Q: The target is the MAE-28990/MAE-18760-like HEPN domain-containing protein from Roseobacteraceae.

Target sequence: MTQNMTDQSEAPGTIAEMKEAVGSLFMLWSRVEADLVKALAELSGPPKADTPHGIGRTLAAWKALHEDIAGRGTDHLEVVCALHGHLAGALRVRNAIAHGLESYGIAGSDGSGEAYFQCRLKDAPEVITLRHLKACLSRLAGARMHISRLTYAALHPGERGLQSLYDDVTDLMRRHED

Starting minibinder: MDKEYEYKGKLKFSYEGYDIEGEVFYSKKNKRILVAPFLDKKKVSELSEDEQEILAKILNKKEVKEEILKKFL

Folding the sequences together gives this model.
Amino acid sequence: MTQNMTDQSEAPGTIAEMKEAVGSLFMLWSRVEADLVKALAELSGPPKADTPHGIGRTLAAWKALHEDIAGRGTDHLEVVCALHGHLAGALRVRNAIAHGLESYGIAGSDGSGEAYFQCRLKDAPEVITLRHLKACLSRLAGARMHISRLTYAALHPGERGLQSLYDDVTDLMRRHED
Amino acid sequence: MDKEYEYKGKLKFSYEGYDIEGEVFYSKKNKRILVAPFLDKKKVSELSEDEQEILAKILNKKEVKEEILKKFL
């Protein structure tokens, strides 16, 4: 596979690139949702009748369960909250495209031509650029491993090496902030 | 981590017989304006390639870009 080495990485995206990014977004979120469901089951036992429906409720339940287990004011919960914020931001992008997509375009008003998705959620106009979508994909891909690592940490409080785990998660979020 | 672009309002003007409208967005982080335009009431996704080129050409004119900056920023 030729990476866009011969193309400028900051050039406007093509329709094919936009379609690929949207497809990747849905596929990756399917995996993240499965990771979250697995984490919930490992932390609280077999699925219950009140198992969350949908990605948003699953993500919220995941955070709440870590809060119940680790308690407030802990390094563990601080890291969980930070990761939750990154995932929630990426979920907003996914939801805007999944439920609000009305149009798209290659060219913008600034002459540089930034590919975008034009969305509307509850009558609020919103635009998601291809660049922002790709940043969300990178953030999601980097975050998947840490969901399971945080499950391990929650089940083994006080174990040696947990600070390195928290440092790794923090570094990921620092690199993908913006 | 929330919205990169903030909605600033609607753009509307006529150019060479075309009705141009658009939703105007601004990214404070990148200091960039993005216009999601309409040409004669059609969204970009409904336009032919020729119509898309016309629309892009109009929106890239210096005087149009400067007017958008003045009105929305």
């Amino acid at each position: 596979m030729t990476q866009n080495m011969t193309d400028q990485s900051e050039a406007p995206g093509t329709i094919a690139e936009m379609k690929e990014a949207v497809g990747s977004l849905f596929m990756l979120w399917s995996r993240v949702e499965a990771d979250l469901v697995k984490a919930l089951a490992e932390l609280s036992g077999p699925p219950k009748a009140d198992t969350p429906h949908g990605i948003g409720r699953t993500l919220a339940a995941w955070k709440a369960l870590h809060e119940d287990i680790a308690g407030r004011g802990t390094d563990h919960l601080e890291v969980v909250c930070a990761l939750h914020g990154h995932l929630a931001g990426a979920l907003r992008v996914r939801n805007a495209i999944a439920h609000g997509l009305e149009s798209y375009g290659i060219a913008g008003s600034d002459g540089s031509g930034e590919a975008y998705f034009q969305c509307r959620l509850k009558d609020a106009p919103e635009v998601i650029t291809l660049r922002h979508l790709k940043a969300c994909l990178s953030r999601l891909a980097g975050a998947r491993m840490h969901i399971s690592r945080l499950t391990y940490a929650a089940l083994h409080p006080g174990e040696r090496g947990l600070q390195s785990l928290y440092d790794d998660v923090t570094d990921l979020m620092r690199r993908h902030e913006d | 981590m929330d919205k990169e672009y903030e909605y600033k309002g609607k753009l509307k003007f006529s150019y060479e017989g075309y009705d141009i409208e658009g939703e105007v967005f601004y990214s404070k982080k990148n200091k960039r304006i993005l216009v999601a335009p309409f040409l004669d009431k059609k969204k970009v996704s409904e336009l032919s390639e020729d119509e898309q080129e016309i629309l892009a050409k109009i929106l890239n004119k210096k005087e149009v870009k400067e007017e958008i900056l003045k009105k929305f920023l």

All structures and binding effects here are computed estimates, untested by experiment.

What does the binder mutant R32K/S45N do?

A: R32, in strand 3, forms a salt bridge with target E114, while loop residue S45 hydrogen-bonds to target S103 and rests against Y104. The pair is predicted to be neutral, so the starting design remains the incumbent. The binder shifts, and N45 keeps both contacts while K32 loses the bridge. New polar contacts elsewhere may compensate.

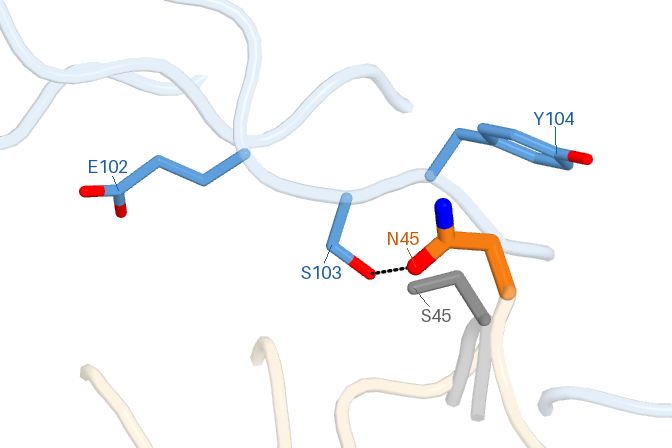
S45N beside target E102, S103 and Y104, with the old side chain gray, the new one orange and target residues blue. Only one of the repeated predictions is pictured each time, with dashes for its possible hydrogen bonds; the text counts only contacts that most of the models share.

Q: What about K3W/R32L/V35N?

A: Loop residue K3 grazes target R92 and E126. In strand 3, R32 pairs with target E114, and V35 brushes target S109 and Y116. Computed binding goes down. No reliable bound structure emerges, though leucine cannot keep a salt bridge and asparagine generally suits strands less than valine.

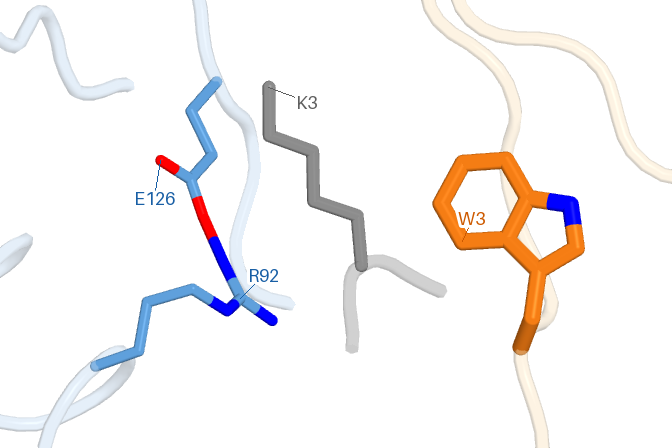
K3W with target R92 and E126.

Q: And I33Y/A36V/K65E?

A: In strand 3, I33 just reaches target D110 and A36 sits against target Y116 and Q118. K65, in helix 2, leans on target S109 and D110. This mutant is predicted to be deleterious. Its placement is uncertain, but valine might crowd a tight site, or glutamate repel target D110.

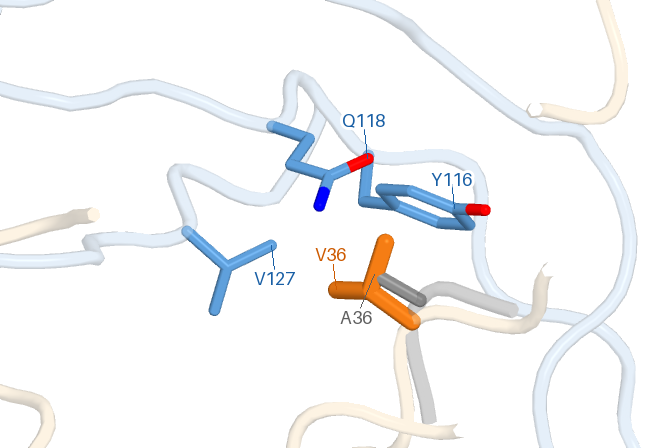
A36V with target Y116, Q118 and V127.

Q: How does N30Q/R32A/F38Y fare?

A: Besides the R32 bridge to target E114, this involves faint contacts from loop residue N30 to target R131 and from F38, in strand 3, to target Q118. It comes out behind in the prediction, with no dependable pose. Losing the positive charge at 32, which lysine preserves and leucine also removes, may contribute.

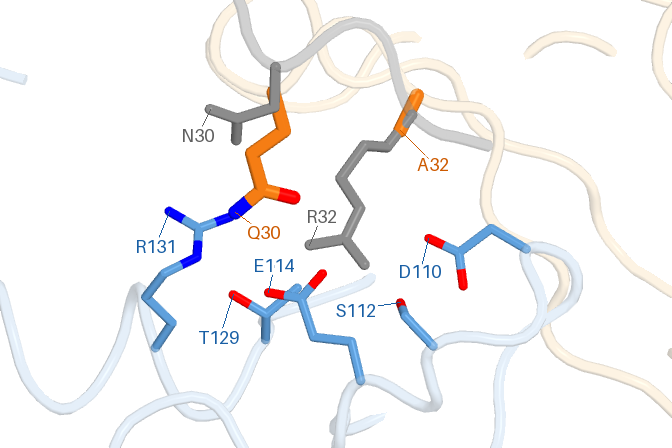
R32A and N30Q near target E114, T129 and R131.

Q: What happens with A36E/P37Q/K43N?

A: A36 lies against target Y116 and Q118, its strand neighbor P37 skims that tyrosine, and loop residue K43 rests on target S103. The mutations are predicted to weaken binding. The new contacts are unresolved, but as with valine, position 36 may lack room for a larger side chain.

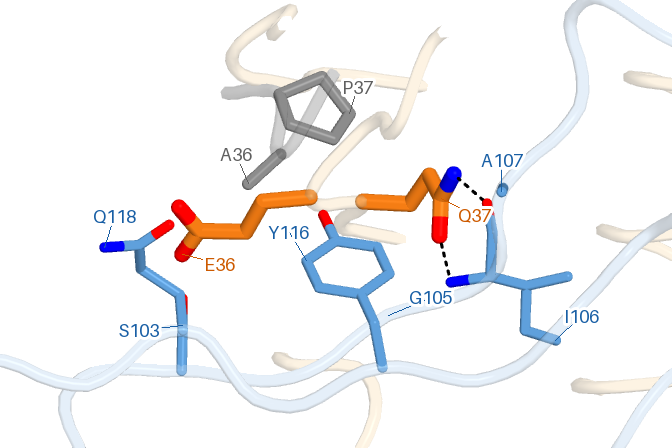
A36E and P37Q near target S103, Y116 and Q118.

Q: What about M1V/V44T?

A: Both are loop residues with only light contacts, M1 to target G85, H86 and G89, and V44 to target S103 through G105 and Y116. Computed binding is essentially unchanged, and the incumbent stays. V1 settles on target G89, while T44 meets target G105 and hydrogen-bonds to Y116, so added contacts need not bring a gain.

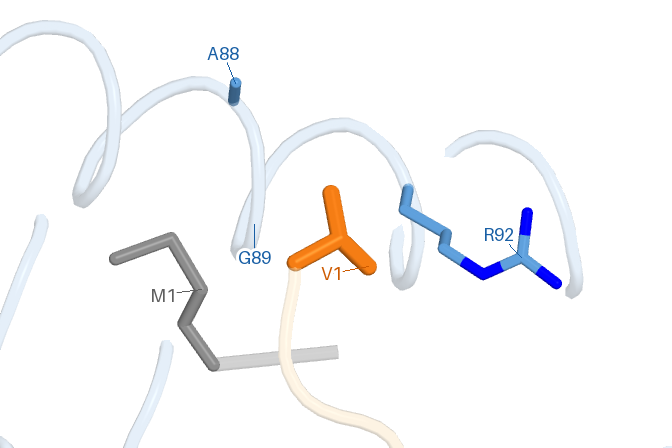
M1V with target A88, G89 and R92.

Q: And F25M/K43R/N60Y?

A: F25, in strand 2, covers target P125, E126 and V127. K43 touches target S103, and N60, in helix 1, skims the target's G108 to G111 loop. The modelled interface deteriorates, leaving no clear pose. Losing the flat ring at 25 or forcing a bulky one against that loop could be responsible.

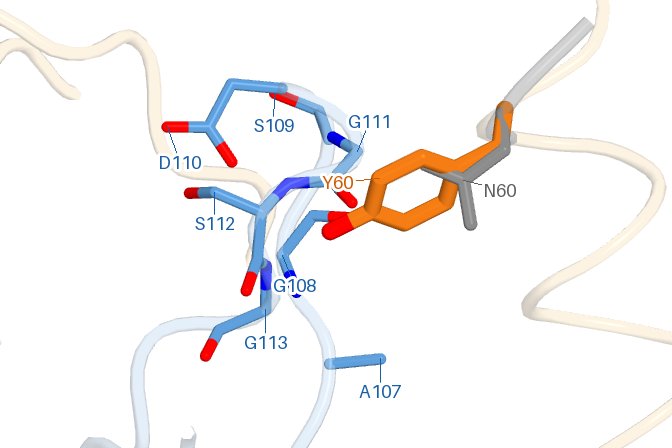
N60Y beside the target loop from A107 to G113.

Q: What does E4K/I33M/V44S do?

A: Loop residue E4 forms a salt bridge with target R131, I33 grazes target D110, and V44 lightly meets the patch around target Y104. The set is predicted to be deleterious. Without a trustworthy pose, repulsion between K4 and target R131 is only a possible cause.

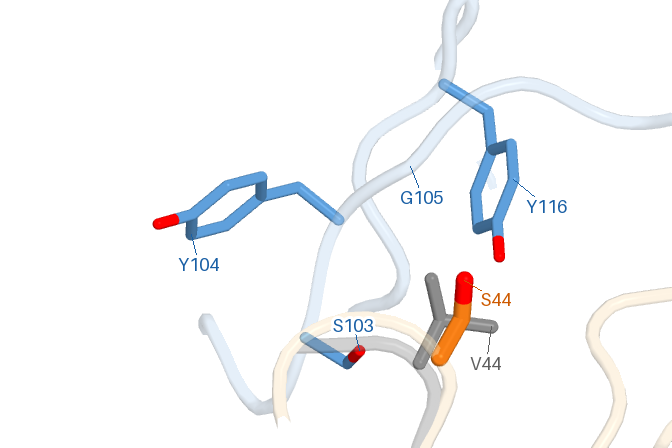
V44S with target S103, Y104, G105 and Y116.

Q: How about V44M/A56N/N60D?

A: V44 makes those same light contacts. In helix 1, A56 has no stable partner and N60 only brushes target G108 to G111. This mutant is predicted to strengthen binding and becomes the incumbent. N56 packs against target G108 and S109, and D60 hydrogen-bonds to that serine's backbone and side chain. M44 stays loosely engaged, while binder K43 gains a bond to the backbone of target E102. Short polar side chains plausibly anchor the helix to the target loop, although no mutation is isolated.

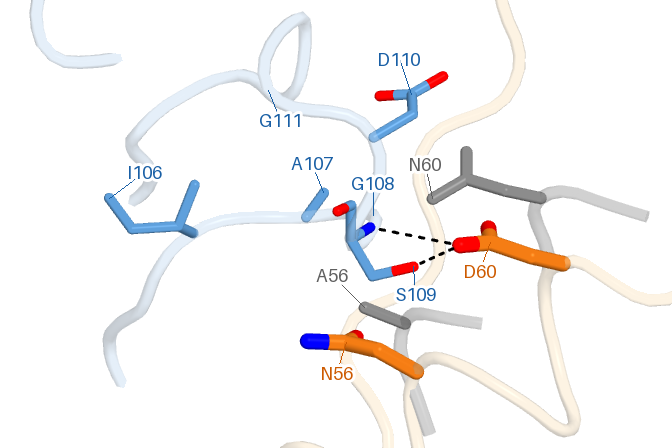
N60D and A56N along target I106 to G111.

Q: What does L34F/S45T do on that background?

A: L34, in strand 3, nestles against target Y116 and V127, and S45 against target Y104. Computed binding goes down, and the binder cannot be placed reliably. Both mutations add bulk, so crowding at either site is possible.

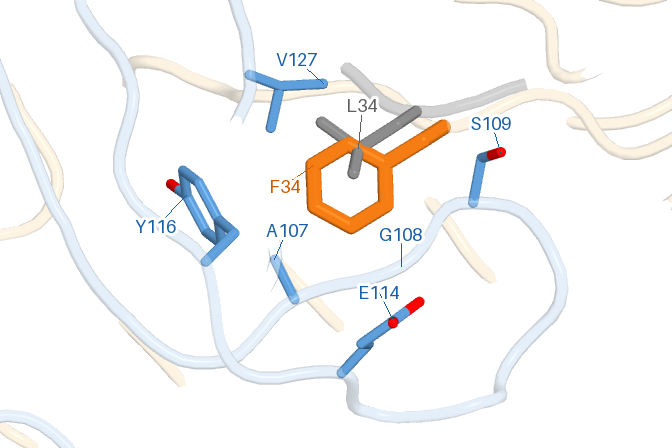
L34F near target E114, Y116 and V127.

Q: And E4D/L34M/D60P?

A: E4 pairs with target R131 but sits near the like-charged E114. L34 contacts target Y116 and V127, and D60 bonds to target S109. The mutant comes out behind in the prediction. Its contacts are uncertain, but proline cannot make aspartate's hydrogen bonds and may distort helix 1.

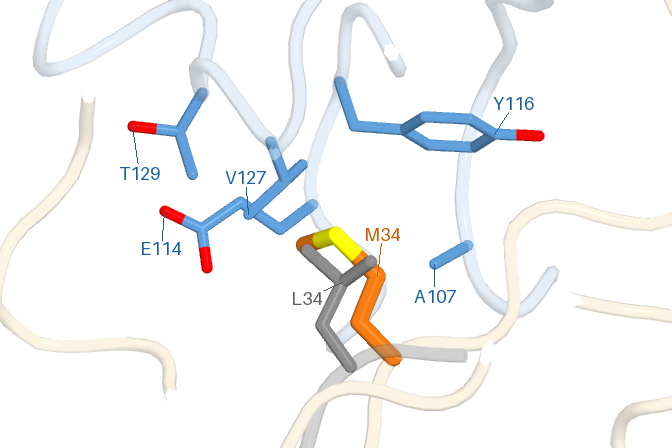
L34M near target E114, Y116 and V127.

Q: What about F25L/K57H?

A: F25 spans target Q118 and P125 through V127, whereas K57, in helix 1, hardly reaches target S109. The modelled interface deteriorates sharply, with no credible pose. Since the methionine mutant also falls behind, this target strand may prefer a broad aromatic face at 25, though neither replacement comes alone.

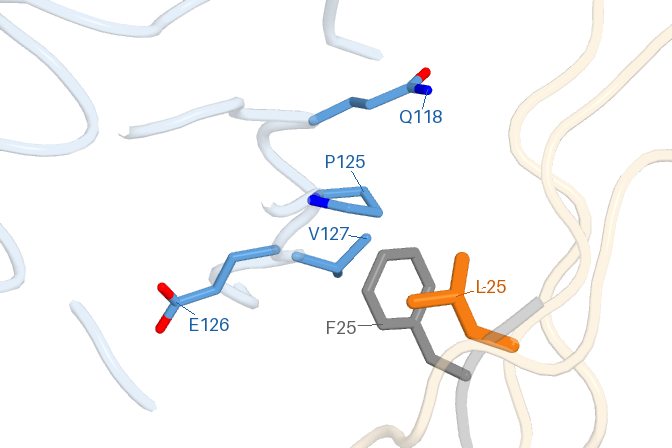
F25L with target Q118, P125, E126 and V127.

Q: How does K3Y/L55V fare?

A: K3 grazes target E126, and L55, in helix 1, has no lasting target contact. The pair is predicted to be beneficial and is carried forward. Y3 hydrogen-bonds to the backbone of target R92 and lies against V93, E126 and I128. A ring tipped with a hydroxyl may suit this mixed surface. The earlier tryptophan mutant suggests that a ring guarantees nothing, and V55 could contribute indirectly.

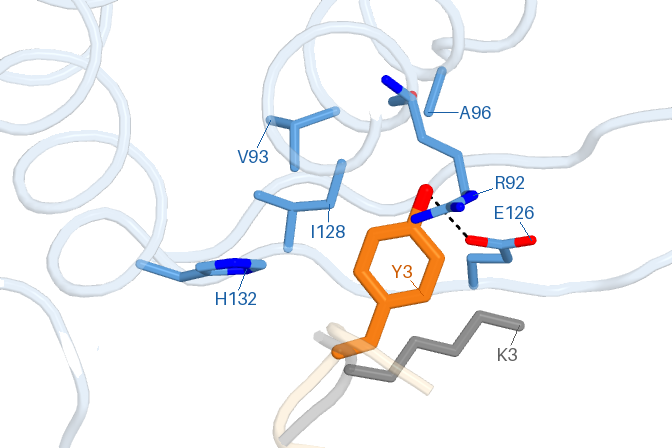
K3Y near target R92, V93, E126 and I128.

Q: What happens with Y7F/R32K?

A: Y7, in strand 1, rests on target P125, and R32 now only skims target G111 and S112. The prediction is neutral, so neither mutation is kept. F7 holds the proline contact, suggesting that the hydroxyl is dispensable, and K32 scarcely reaches target S112.

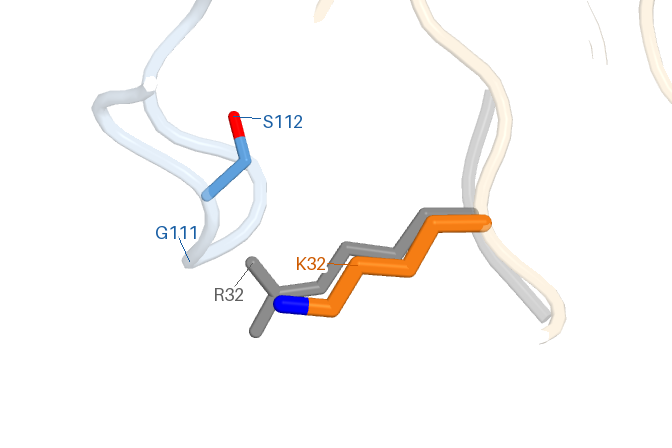
R32K with target G111 and S112.

Q: And Y7F/L34I?

A: Y7 sits on target P125, and L34 on target Y116 and V127. Computed binding goes up, making this the incumbent. F7 keeps its contact, and I34 packs against target E114 and Y116. Binder E23 gains a hydrogen bond to target Q118, while Y3 loses its hold on target R92 and E126. Both F7 and the E23 bond also occur in the preceding neutral mutant, which points toward isoleucine, perhaps because its branched shape suits a strand.

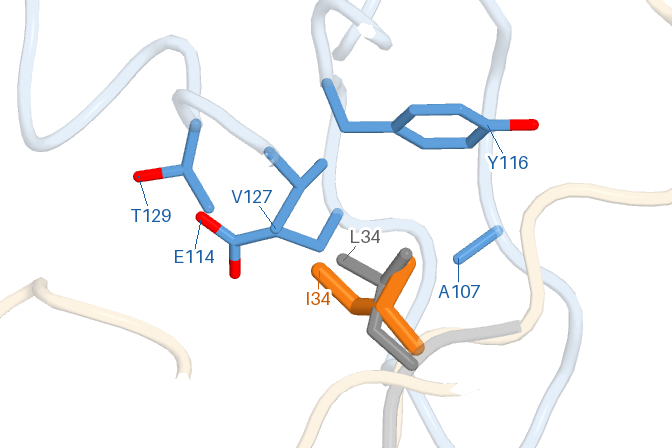
L34I near target E114, Y116 and V127.

Q: What does S27N/R32K/E53K do?

A: Neither S27, in strand 2, nor E53, in helix 1, steadily contacts the target, and R32 brushes target T2, G111 and S112. The mutant comes out ahead in the prediction, and all three mutations stay. K32 forms a salt bridge with target E114, despite the nearby positive R131, while N27 and K53 remain unengaged. The bridge may help, but R32K also appears in two neutral mutants, so indirect effects of its companions may matter.

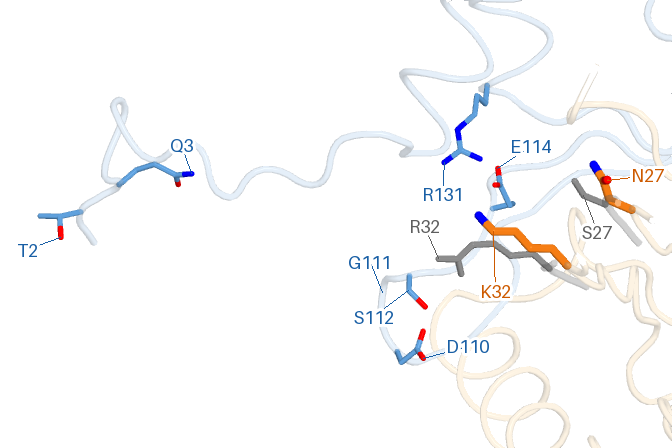
R32K and S27N near target S112, E114 and R131.

Q: What about F7L/S45N?

A: F7 lies on target P125. S45 now packs against and hydrogen-bonds to target S103 and Y104, partly through its backbone. The pair is predicted to weaken binding. L7 still touches target P125, but binder E23 no longer does, and N45 loses the bond from its backbone to target S103. Since S45N appears earlier in a neutral mutant, the missing ring may be the cost, though serine could matter more in this background.

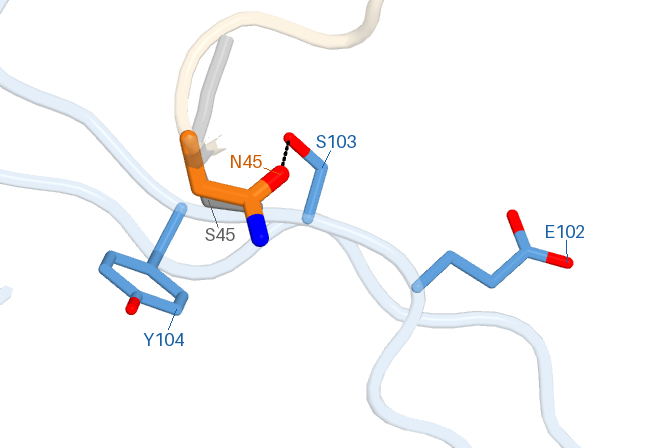
S45N with target E102, S103 and Y104.

Q: And F7Y/N56Q/D60N?

A: F7 contacts target P125, N56 bonds to the backbone of target I106, and D60 bonds to target S109. Both helix residues also press on target G108. Computed binding goes down steeply. Y7 keeps its contact and Q56 its bond, but the G108 packing vanishes, N60 merely rests on target S109, and binder E23 loses its bond to target Q118. The target loop probably favors a short side chain at 56 and a charged hydrogen-bond acceptor at 60, though the effects cannot be separated.

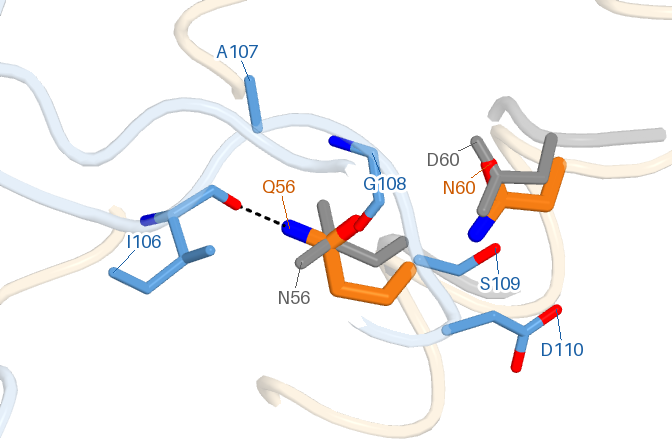
D60N and N56Q along target I106 to D110.

Q: Which design is best overall?

A: The incumbent carrying K3Y/Y7F/S27N/R32K/L34I/V44M/E53K/L55V/A56N/N60D, which comes out far ahead of the start in the prediction and has a confidently modelled interface.

Its sequence: MDYEYEFKGKLKFSYEGYDIEGEVFYNKKNKKIIVAPFLDKKKMSELSEDEQKIVNKILDKKEVKEEILKKFL

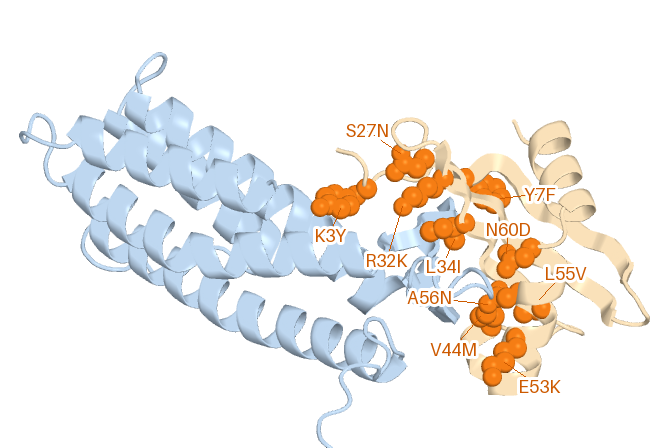
The final complex, with the target pale blue, the binder pale orange and side chains that differ from the start as orange spheres.

Q: What does this target want from a binder?

A: The predictions favor aromatic side chains along the target strand from P125 to T129, supplied by binder Y5, F7 and F25, and compact nonpolar ones, I34 and A36, against target Y116. Binder Y3 ends up on target R131, H132 and A135, but its partners vary between models, so its role is less certain.

Around that core, they favor short polar side chains: S45 at target S103 and Y104, N56 at the backbone of target I106, and D60 at target S109. Complementary charges complete the interface, with E23 facing target R120 and K32 facing target E114, while K43 bonds to the backbone of target E102.

They disfavor mutants that remove the rings at 7 or 25, enlarge 34 or 36, neutralize 32, or replace the aspartate at 60. Every mutant combines several mutations, so these preferences for single positions remain inferences.